# Antibody Fv designs against the manganese transport regulator

The target was the manganese transport regulator from the Terrabacteria group.

Target sequence: MSKAALTDSIQDYLKGIYKLSAEGGVTSVSALARQQGVSPASASAMVKKLAALELADHQPYGGVVLTRSGEQVALEIIRHHRLLELYLAETLGVHVDDVHDEADRLEHVISEELEARIDRALGFPTHDPHGDPIPDAELRWPRSSALG

Starting Fv, numbered sequentially along each chain: VH: QVQLQQSDAELVKPGASVKISCKASGYTFKYPGIHWVKQKPEQGLEWIGYIDLYYGTTKYNEKFKGKATLTADKSSSTAYMQLNSLTSEDSAVYFCKMIVPDYWGQGTTLTVSS VL: DIVMTQSQKFMSTSLGNRVSVTCKASQNLYNNLAWFQQKPGQSPKTLIYSTSRRHSGVPDRFTGSGSGTDFTLTINNVQSEDLAEYFCQQERKLPLTFGGGTKLEIK

Here is the predicted structure of the unmutated complex.
């Protein structure tokens, strides 16, 4: 399922689950609700929807994990977000403290072609203006200059 | 205005290692990447990888993992490429380049002779 | 990896003619395609980036066109200094890959 077929809300939840899982493995519905700023009931309903779309799986004790497909969508949105932050800061002069909100609005709507043009225009960047890594076009994380 | 100055030609024996430098000057872009390209007279151009001079982050062509190691010194704006376990197949002209802005170094000829 | 193909290895022409060098990609590049000129004994020189954008100082007789998987470098009014090899390069995905080159000879 392509990113274009998914609502902004679904995309935000997938990105959110990915980030929470990176902090400590399986994330809970309650942690996701706090992150997304919604009620636990709303988060639970969305997790059921993600599971029906085969983008996430339920885990014991209120846990949720991404499927491989859900992870790929999440990584694509993270890539859109971080490329946009860098583009806004470095090319358009948006203050680094203000890029996050703009990137949140735009990350859901940029085309794959625009993403590719931004990536080349920035010289295939590895990190955003906050120093966070940017997945490449194959959705792989960057490695340090030490052998990695 | 941008200049990429590479180190001099090398003549080395099989099995040795070599380290080629590329010093960048005159650029204003905050996140310059230095790309490395191999050219053999009969085989055309191959992209080896690149290194980000600001963060030191690397990307490699899978074909060159283990053969090439990219490093950089941000304070001197210099990128380095070390080639290990040299064979005659490594004899080539090696270029560094930037894409943003778009400039090529003068090339470094490596001759691996038994 | 994205395979870049320049089917013509050699082209021969006369001064003042128009020539077209073609390049085909195995995958959609959108417009992320560059053209380089390399004269004997020299480093490559960028002519065109983003399919059709001329690099600084490149004469307007060099034009680039195409999209997706099919790209063309056109040289109008060929001059003697255009004796060179011409390469395309995709800039869409890592590893970056080059076409095999097209050598232009002047009769």
């Amino acid at each position: 399922m392509s990113k274009a077929a998914l609502t902004d809300s679904i995309q935000d939840y997938l990105k959110g689950i990915y980030k929470l899982s990176a902090e400590g493995g399986v994330t809970s519905v309650s942690a996701l609700a706090r992150q997304q700023g919604v009620s636990p009931a709303s988060a639970s309903a969305m997790v059921k929807k993600l599971a029906a779309l085969e983008l996430a799986d339920h885990q014991p004790y209120g846990g949720v994990v991404l499927t491989r497909s859900g992870e790929q969508v999440a990584l694509e949105i993270i890539r859109h977000h971080r490329l946009l932050e860098l583009y806004l800061a470095e090319t358009l002069g948006v203050h680094v403290d203000d890029v996050h909100d703009e990137a949140d609005r735009l990350e859901h709507v940029i085309s794959e072609e625009l993403e590719a043009r931004i990536d080349r225009a920035l010289g295939f960047p590895t990190h955003d203006p906050h120093g966070d890594p940017i997945p490449d076009a194959e959705l792989r994380w960057p490695r340090s200059s030490a052998l990695g | 205005q941008v200049q990429l100055q590479q180190s001099d030609a090398e003549l080395v024996k099989p099995g040795a290692s070599v380290k080629i430098s590329c010093k960048a000057s005159g650029y204003t872009f905050k996140y310059p990447g230095i790309h490395w390209v191999k050219q053999k007279p009969e085989q055309g151009l191959e992209w080896i990888g690149y290194i980000d001079l600001y963060y030191g982050t690397t990307k490699y062509n899978e074909k060159f993992k283990g053969k090439a190691t990219l490093t950089a010194d941000k304070s001197s704006s210099t990128a380095y490429m070390q080639l290990n376990s040299l064979t005659s197949e490594d004899s080539a002209v090696y270029f560094c380049k930037m894409i943003v802005p778009d400039y090529w170094g003068q090339g470094t000829t490596l001759t691996v002779s038994s | 990896d994205i395979v870049m193909t320049q089917s013509q290895k050699f082209m021969s022409t006369s001064l003042g003619n128009r020539v077209s060098v073609t390049c085909k990609a195995s995958q959609n590049l959108y417009n992320n395609l560059a053209w380089f000129q390399q004269k004997p004994g020299q480093s490559p020189k960028t002519l065109i980036y983003s399919t059709s954008r001329r690099h600084s100082g490149v004469p307007d007789r060099f034009t680039g066109s195409g999209s997706g998987t099919d790209f063309t470098l056109t040289i109008n009014n060929v001059q003697s200094e255009d004796l060179a090899e011409y390469f395309c390069q995709q800039e869409r995905k890592l590893p970056l890959t080059f076409g095999g080159g097209t050598k232009l000879e002047i009769k």

Nothing was assayed; all structures and binding effects were predicted by a model.

## 1. CDR-H1 and CDR-H2

According to the prediction, heavy-chain Y31N + D52Q made the binder far worse at holding the target. In the reference, then the starting design, Y31 lay against target L86 and E90, and D52 hydrogen-bonded to target T126. The mutant could not be placed reliably, so the cost of losing the ring or the carboxylate remained unclear.

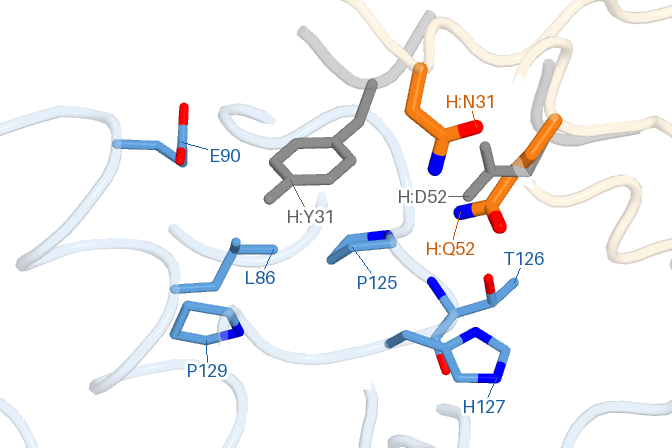
Heavy-chain Y31N + D52Q overlaid on the earlier pose near target L86, E90 and T126, with old side chains gray, new ones orange and target residues blue. Throughout, dashed lines are the polar contacts of just the one model drawn; some don't hold up in repeat predictions, and the text doesn't count them.

## 2. CDR-H2 and CDR-L1

The binder was changed by heavy-chain T57S + light-chain N32L, and predicted binding improved. S57 kept target T126 but released H127 and P142. L32 traded a hydrogen bond to the target A116 backbone for packing against A116, R117 and R120, perhaps exploiting the arginines' aliphatic stems. This mutant became the reference.

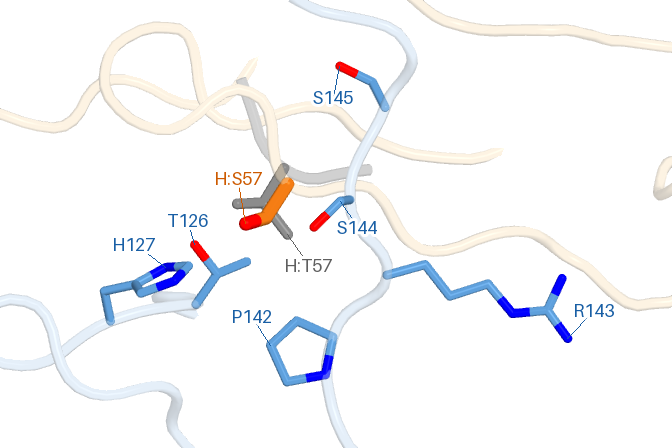
Heavy-chain T57S beside target T126, H127 and P142.

## 3. CDR-H2 and CDR-H3

Heavy-chain D52Q + D102Y was computed to be strongly unfavorable. Y102 hydrogen-bonded to target R120, which D102 had only grazed. However, the longer, neutral Q52 lost the bond to target T126, the pose shifted, and heavy-chain Y50 lost its bond to the target F124 backbone.

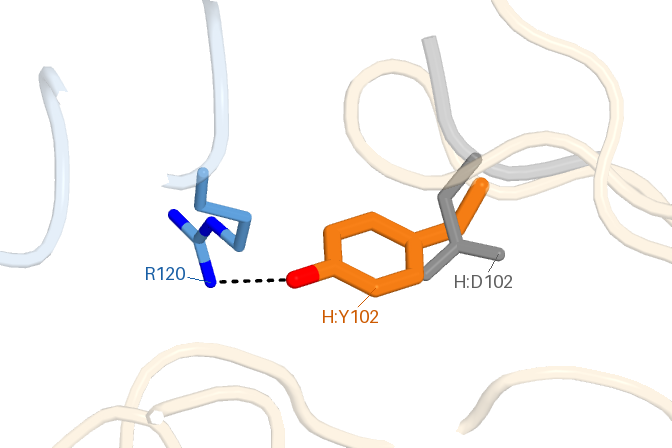
Heavy-chain D102Y beside target R120, with the old binder overlaid on the new pose.

## 4. CDR-H1, CDR-H3 and CDR-L3

The heavy-chain H35I + V100M + light-chain K93I mutant showed improved predicted binding. I35 lost the histidine's faint contact with target G123 and F124, and M100 only brushed G123, where valine had packed. I93 kept target A137 but gave up a salt bridge to E138. These losses did not explain the gain, although heavy-chain Y50 acquired a bond to the target G123 backbone. This mutant became the reference.

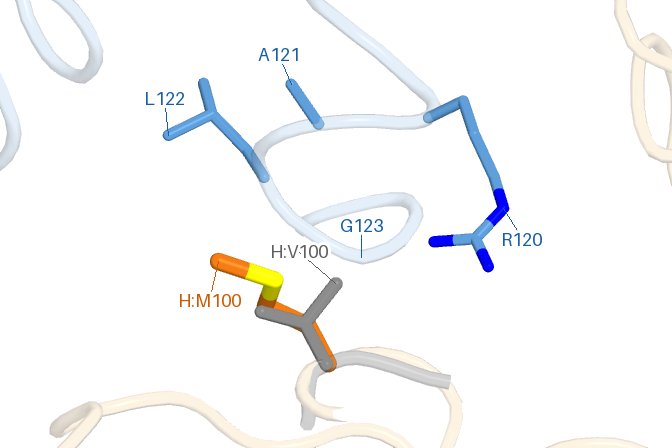
Heavy-chain V100M beside target A121 and G123.

## 5. CDR-H2 and CDR-L3

With heavy-chain Y55T + light-chain E91M, predicted association was heavily disfavored relative to the reference. Y55 had rested against target H127, and E91 had formed a salt bridge with target R120. No dependable pose emerged; threonine's shorter reach and methionine's lack of charge were both plausible causes.

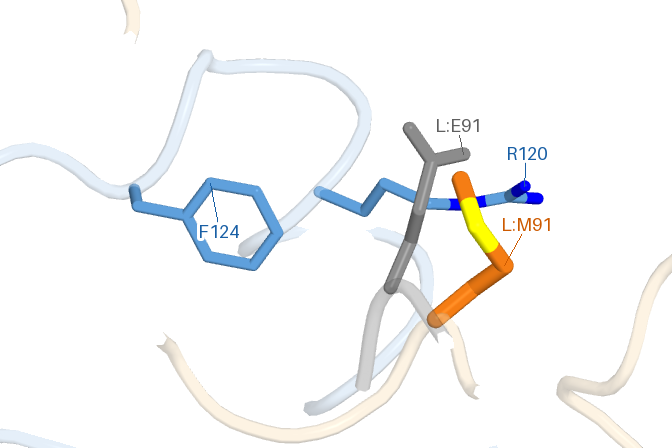
Light-chain E91M near target R120 and F124.

## 6. CDR-H2

With heavy-chain Y50H + S57E, affinity was expected to fall sharply. The smaller H50 kept the bond to the target G123 backbone but lost both bonding and packing with F124. E57 reached beyond target T126 to H127, S144 and S145, while neighboring heavy-chain T58 lost its backbone bond to target R143. The added contacts apparently could not offset these losses.

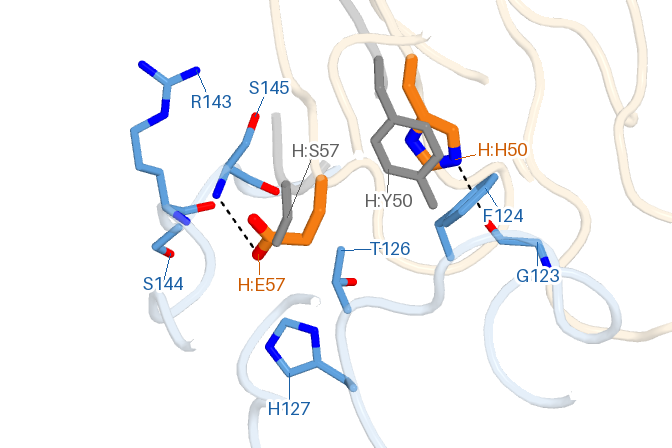
Heavy-chain Y50H + S57E beside target G123, F124, T126 and S145.

## 7. CDR-H3, CDR-L1 and CDR-L3

By the prediction, heavy-chain I99V + light-chain Y30N + L94Y weakened the hold on the target. V99 kept its packing partners but lost a backbone bond to target R120. N30 only skimmed target E112, E113 and A116, which tyrosine had covered. Y94 contacted target D136 instead of F124, and light-chain L96 also left F124, suggesting poorer burial of that ring.

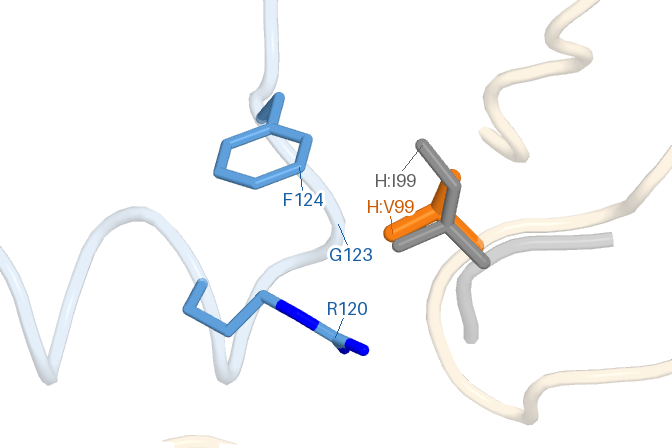
Heavy-chain I99V beside target R120, G123 and F124.

## 8. CDR-L1

Light-chain Y30K + N31T was introduced, and modelled binding was severely impaired. Y30 had covered target E112, E113 and A116 and made a backbone bond to R117, which N31 scarcely met. The mutant had no trustworthy pose. Lysine might seem suited to the glutamates, but this helix face may have needed a broad ring.

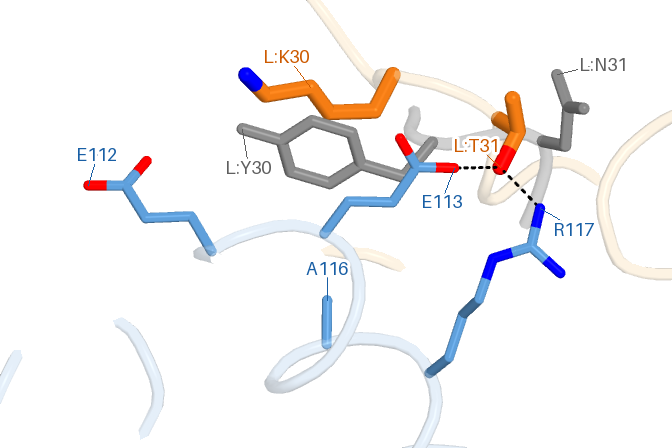
Light-chain Y30K + N31T near target E112, E113, A116 and R117.

## 9. CDR-H2 and CDR-L3

Heavy-chain Y50L + S57A + light-chain L96D was highly unfavorable in the model. Y50 and L96 had both contacted target F124, and S57 had met T126. The new pose was uncertain. Leucine could not reproduce tyrosine's side-chain hydrogen bonding, and a charged aspartate was probably a poor neighbor for the nonpolar F124 ring.

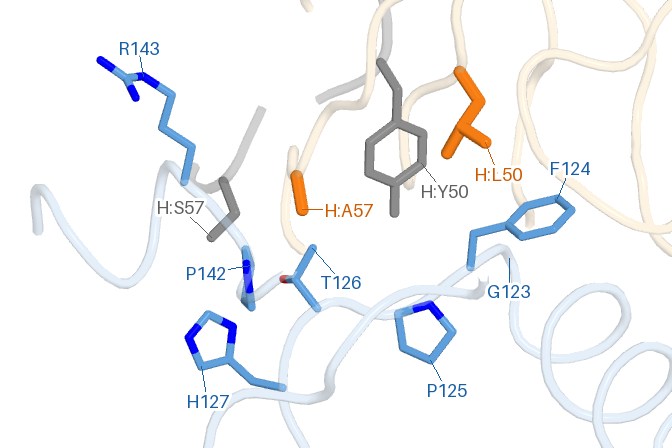
Heavy-chain Y50L + S57A near target G123, F124 and T126.

## 10. CDR-H2 and CDR-L3

The heavy-chain Y55K + S57T + light-chain L96H mutant showed greatly reduced computed binding. It took a different pose, with K55 salt-bridged to target E90 where tyrosine had met H127. H96 still touched target F124, but T57 lacked the serine's contact with T126. The new ion pair apparently did not compensate for the rearrangement.

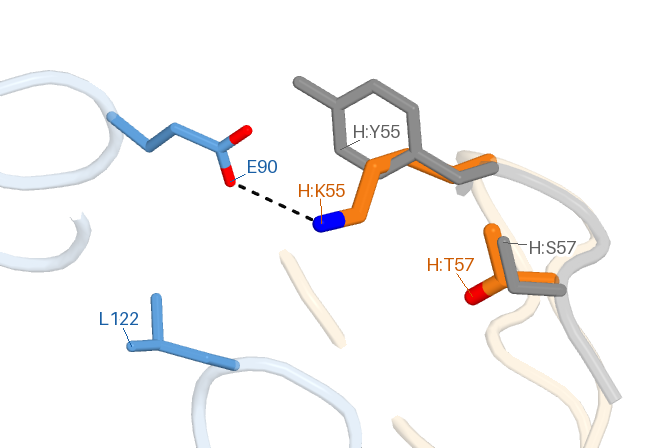
Heavy-chain Y55K + S57T near target E90 and L122, with the old binder overlaid on the new pose.

## 11. CDR-H2 and CDR-L1

For the binder carrying heavy-chain Y55P + light-chain L32W, modelled association fell far below the reference. No credible pose was found. Proline removed the ring that had met target H127 and may have distorted the loop, while tryptophan may have overfilled leucine's place against target A116, R117 and R120.

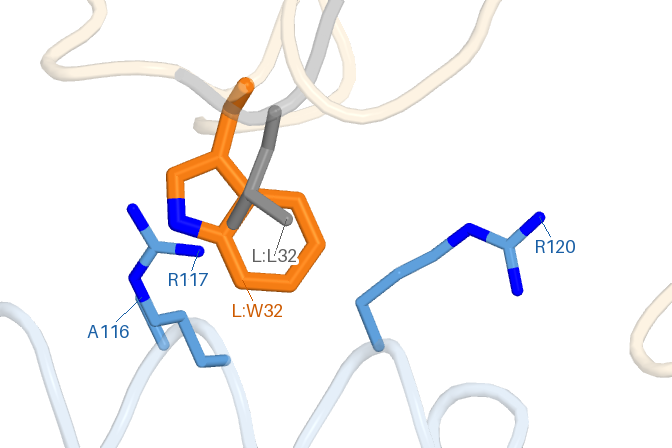
Light-chain L32W overlaid on the earlier pose beside target A116, R117 and R120.

## 12. CDR-H1 and CDR-L3

With heavy-chain F29I + light-chain L94F, affinity was expected to stay about level. I29 lost the contact with target L122, suggesting that it was dispensable. F94 met target F124 as leucine had, preserving a nonpolar partner for that ring. The reference was kept.

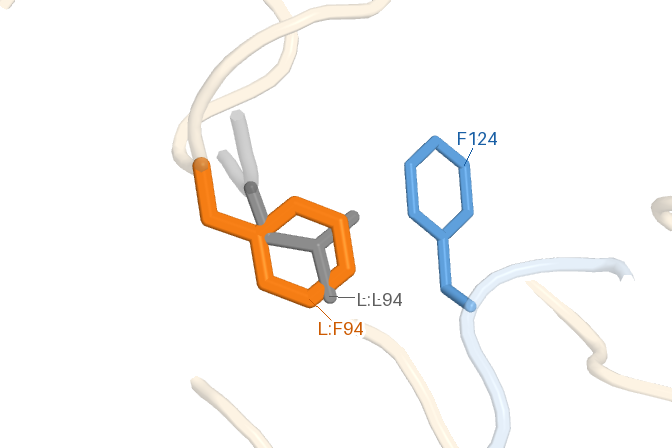
Light-chain L94F beside target F124.

## 13. CDR-H1, CDR-H2 and CDR-L1

According to the prediction, heavy-chain F29M + D52L + light-chain L32I made the binder much poorer at holding the target. In a shifted pose, M29 left target L122 and just grazed A121. Nonpolar L52 lay against target L122 and G123, forfeiting the hydrogen bond to T126. I32 retained target A116 but lost R117 and R120.

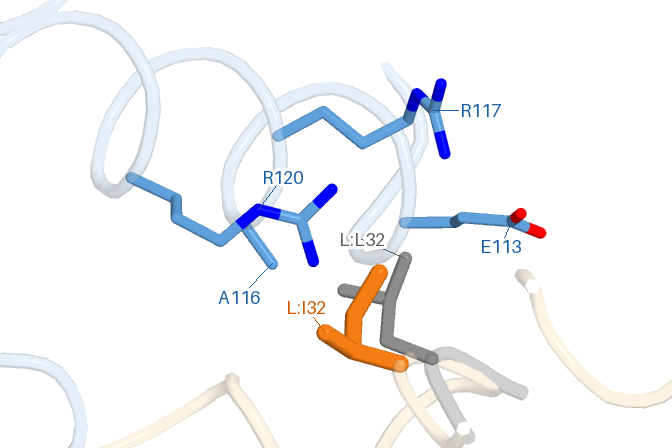
Light-chain L32I near target A116, R117 and R120, with the old binder overlaid on the new pose.

## 14. CDR-H1 and CDR-L1

The edits were heavy-chain Y31N + light-chain Y30F, and a large impairment of predicted binding followed. The small N31 did not hold target L86 or E90. F30 kept target E112 and E113 but lost A116 and the backbone bond to R117. Heavy-chain Y50 also loosened from target G123 and F124, so the damage extended beyond the edited sites.

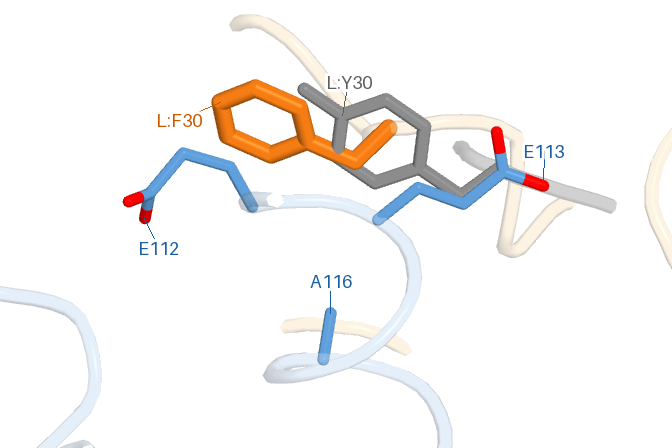
Light-chain Y30F beside target E112, E113 and A116.

## 15. CDR-H2 and CDR-L1

Heavy-chain Y55K + light-chain L32G was predicted to be very unfavorable. K55 again paired with target E90 instead of H127, in a different pose. Without a side chain, G32 lost leucine's packing against target A116, R117 and R120.

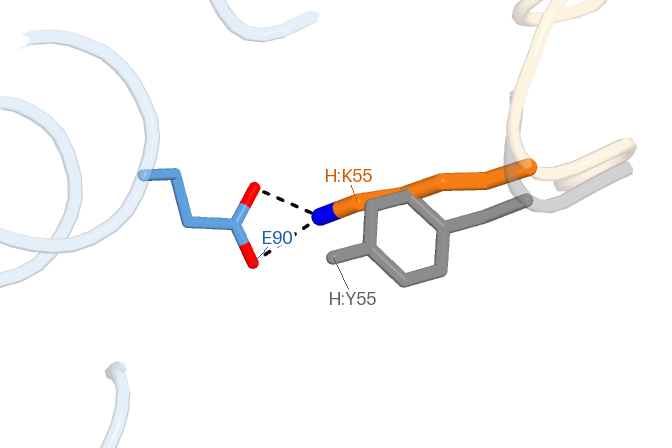
Heavy-chain Y55K beside target E90, with the old binder overlaid on the new pose.

## 16. CDR-H3 and CDR-L1

The heavy-chain M100V + light-chain N31S mutant showed stronger predicted binding. The restored valine sat against target G123, where methionine had made only glancing contact, perhaps because a compact side chain fitted the backbone better. S31, like asparagine, scarcely touched target R117. Neither edit was tested alone, and both were carried into the new reference.

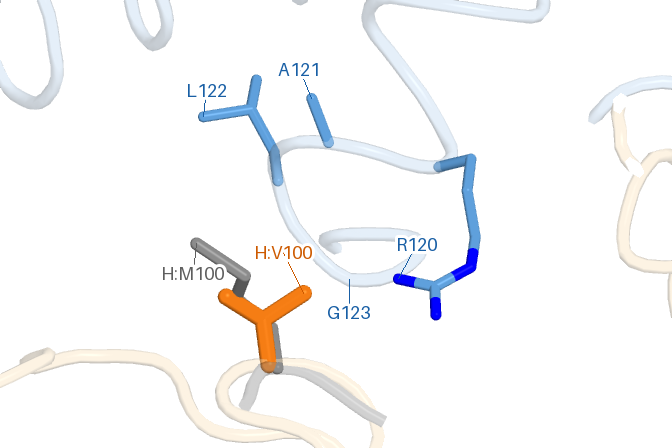
Heavy-chain M100V beside target A121 and G123.

## 17. CDR-H2 and CDR-L1

With heavy-chain Y55H + light-chain L32I, computed association was strongly disfavored against the reference. The pose changed, and H55 hydrogen-bonded to target E90 in place of tyrosine's contact with H127. I32 again reached only target A116, suggesting that its branching near the backbone fitted less well than leucine's shape.

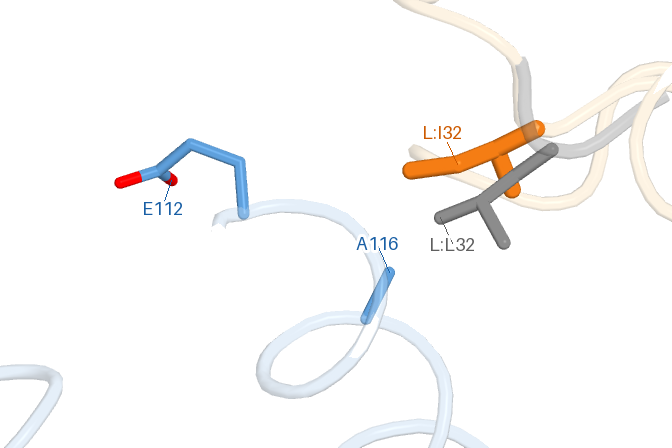
Light-chain L32I near target E112 and A116, with the old binder overlaid on the new pose.

## The resulting design

Mutant 16 was the best overall, with a confidently modelled interface and predicted binding far better than the start. It carried heavy-chain H35I + T57S and light-chain N31S + N32L + K93I.

Final sequence: VH: QVQLQQSDAELVKPGASVKISCKASGYTFKYPGIIWVKQKPEQGLEWIGYIDLYYGSTKYNEKFKGKATLTADKSSSTAYMQLNSLTSEDSAVYFCKMIVPDYWGQGTTLTVSS VL: DIVMTQSQKFMSTSLGNRVSVTCKASQNLYSLLAWFQQKPGQSPKTLIYSTSRRHSGVPDRFTGSGSGTDFTLTINNVQSEDLAEYFCQQERILPLTFGGGTKLEIK

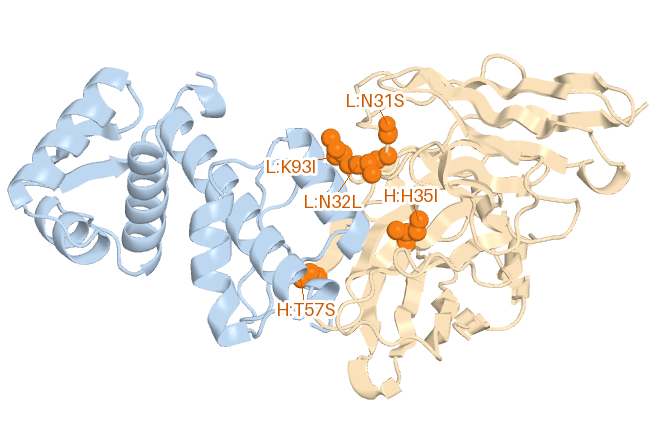
The whole final complex, with the target pale blue, the binder pale orange and side chains differing from the start as orange spheres.

## What the target wanted

Every mutant combined edits, so these preferences were inferred. Along the target's G123–H127 loop, the predictions favored heavy-chain Y50 bonding to the backbone, D52 bonding to T126, Y55 against H127 and a small serine at 57. They also favored nonpolar cover for target G123 and F124 from heavy-chain I99 and V100 and light-chain L94 and L96, with phenylalanine tolerated at 94.

On the target's helices, the predictions favored tyrosines at heavy-chain 31, against L86 and E90, and light-chain 30, against E112, E113 and A116. Target R120 was best served by leucine at light-chain 32 and acidic partners at light-chain E91 and heavy-chain D102.

The predictions argued against replacing those tyrosines or heavy-chain D52, putting polar residues beside target F124, or reshaping light-chain L32. New bonds from heavy-chain 55 to target E90 came only with a different pose and much weaker predicted binding.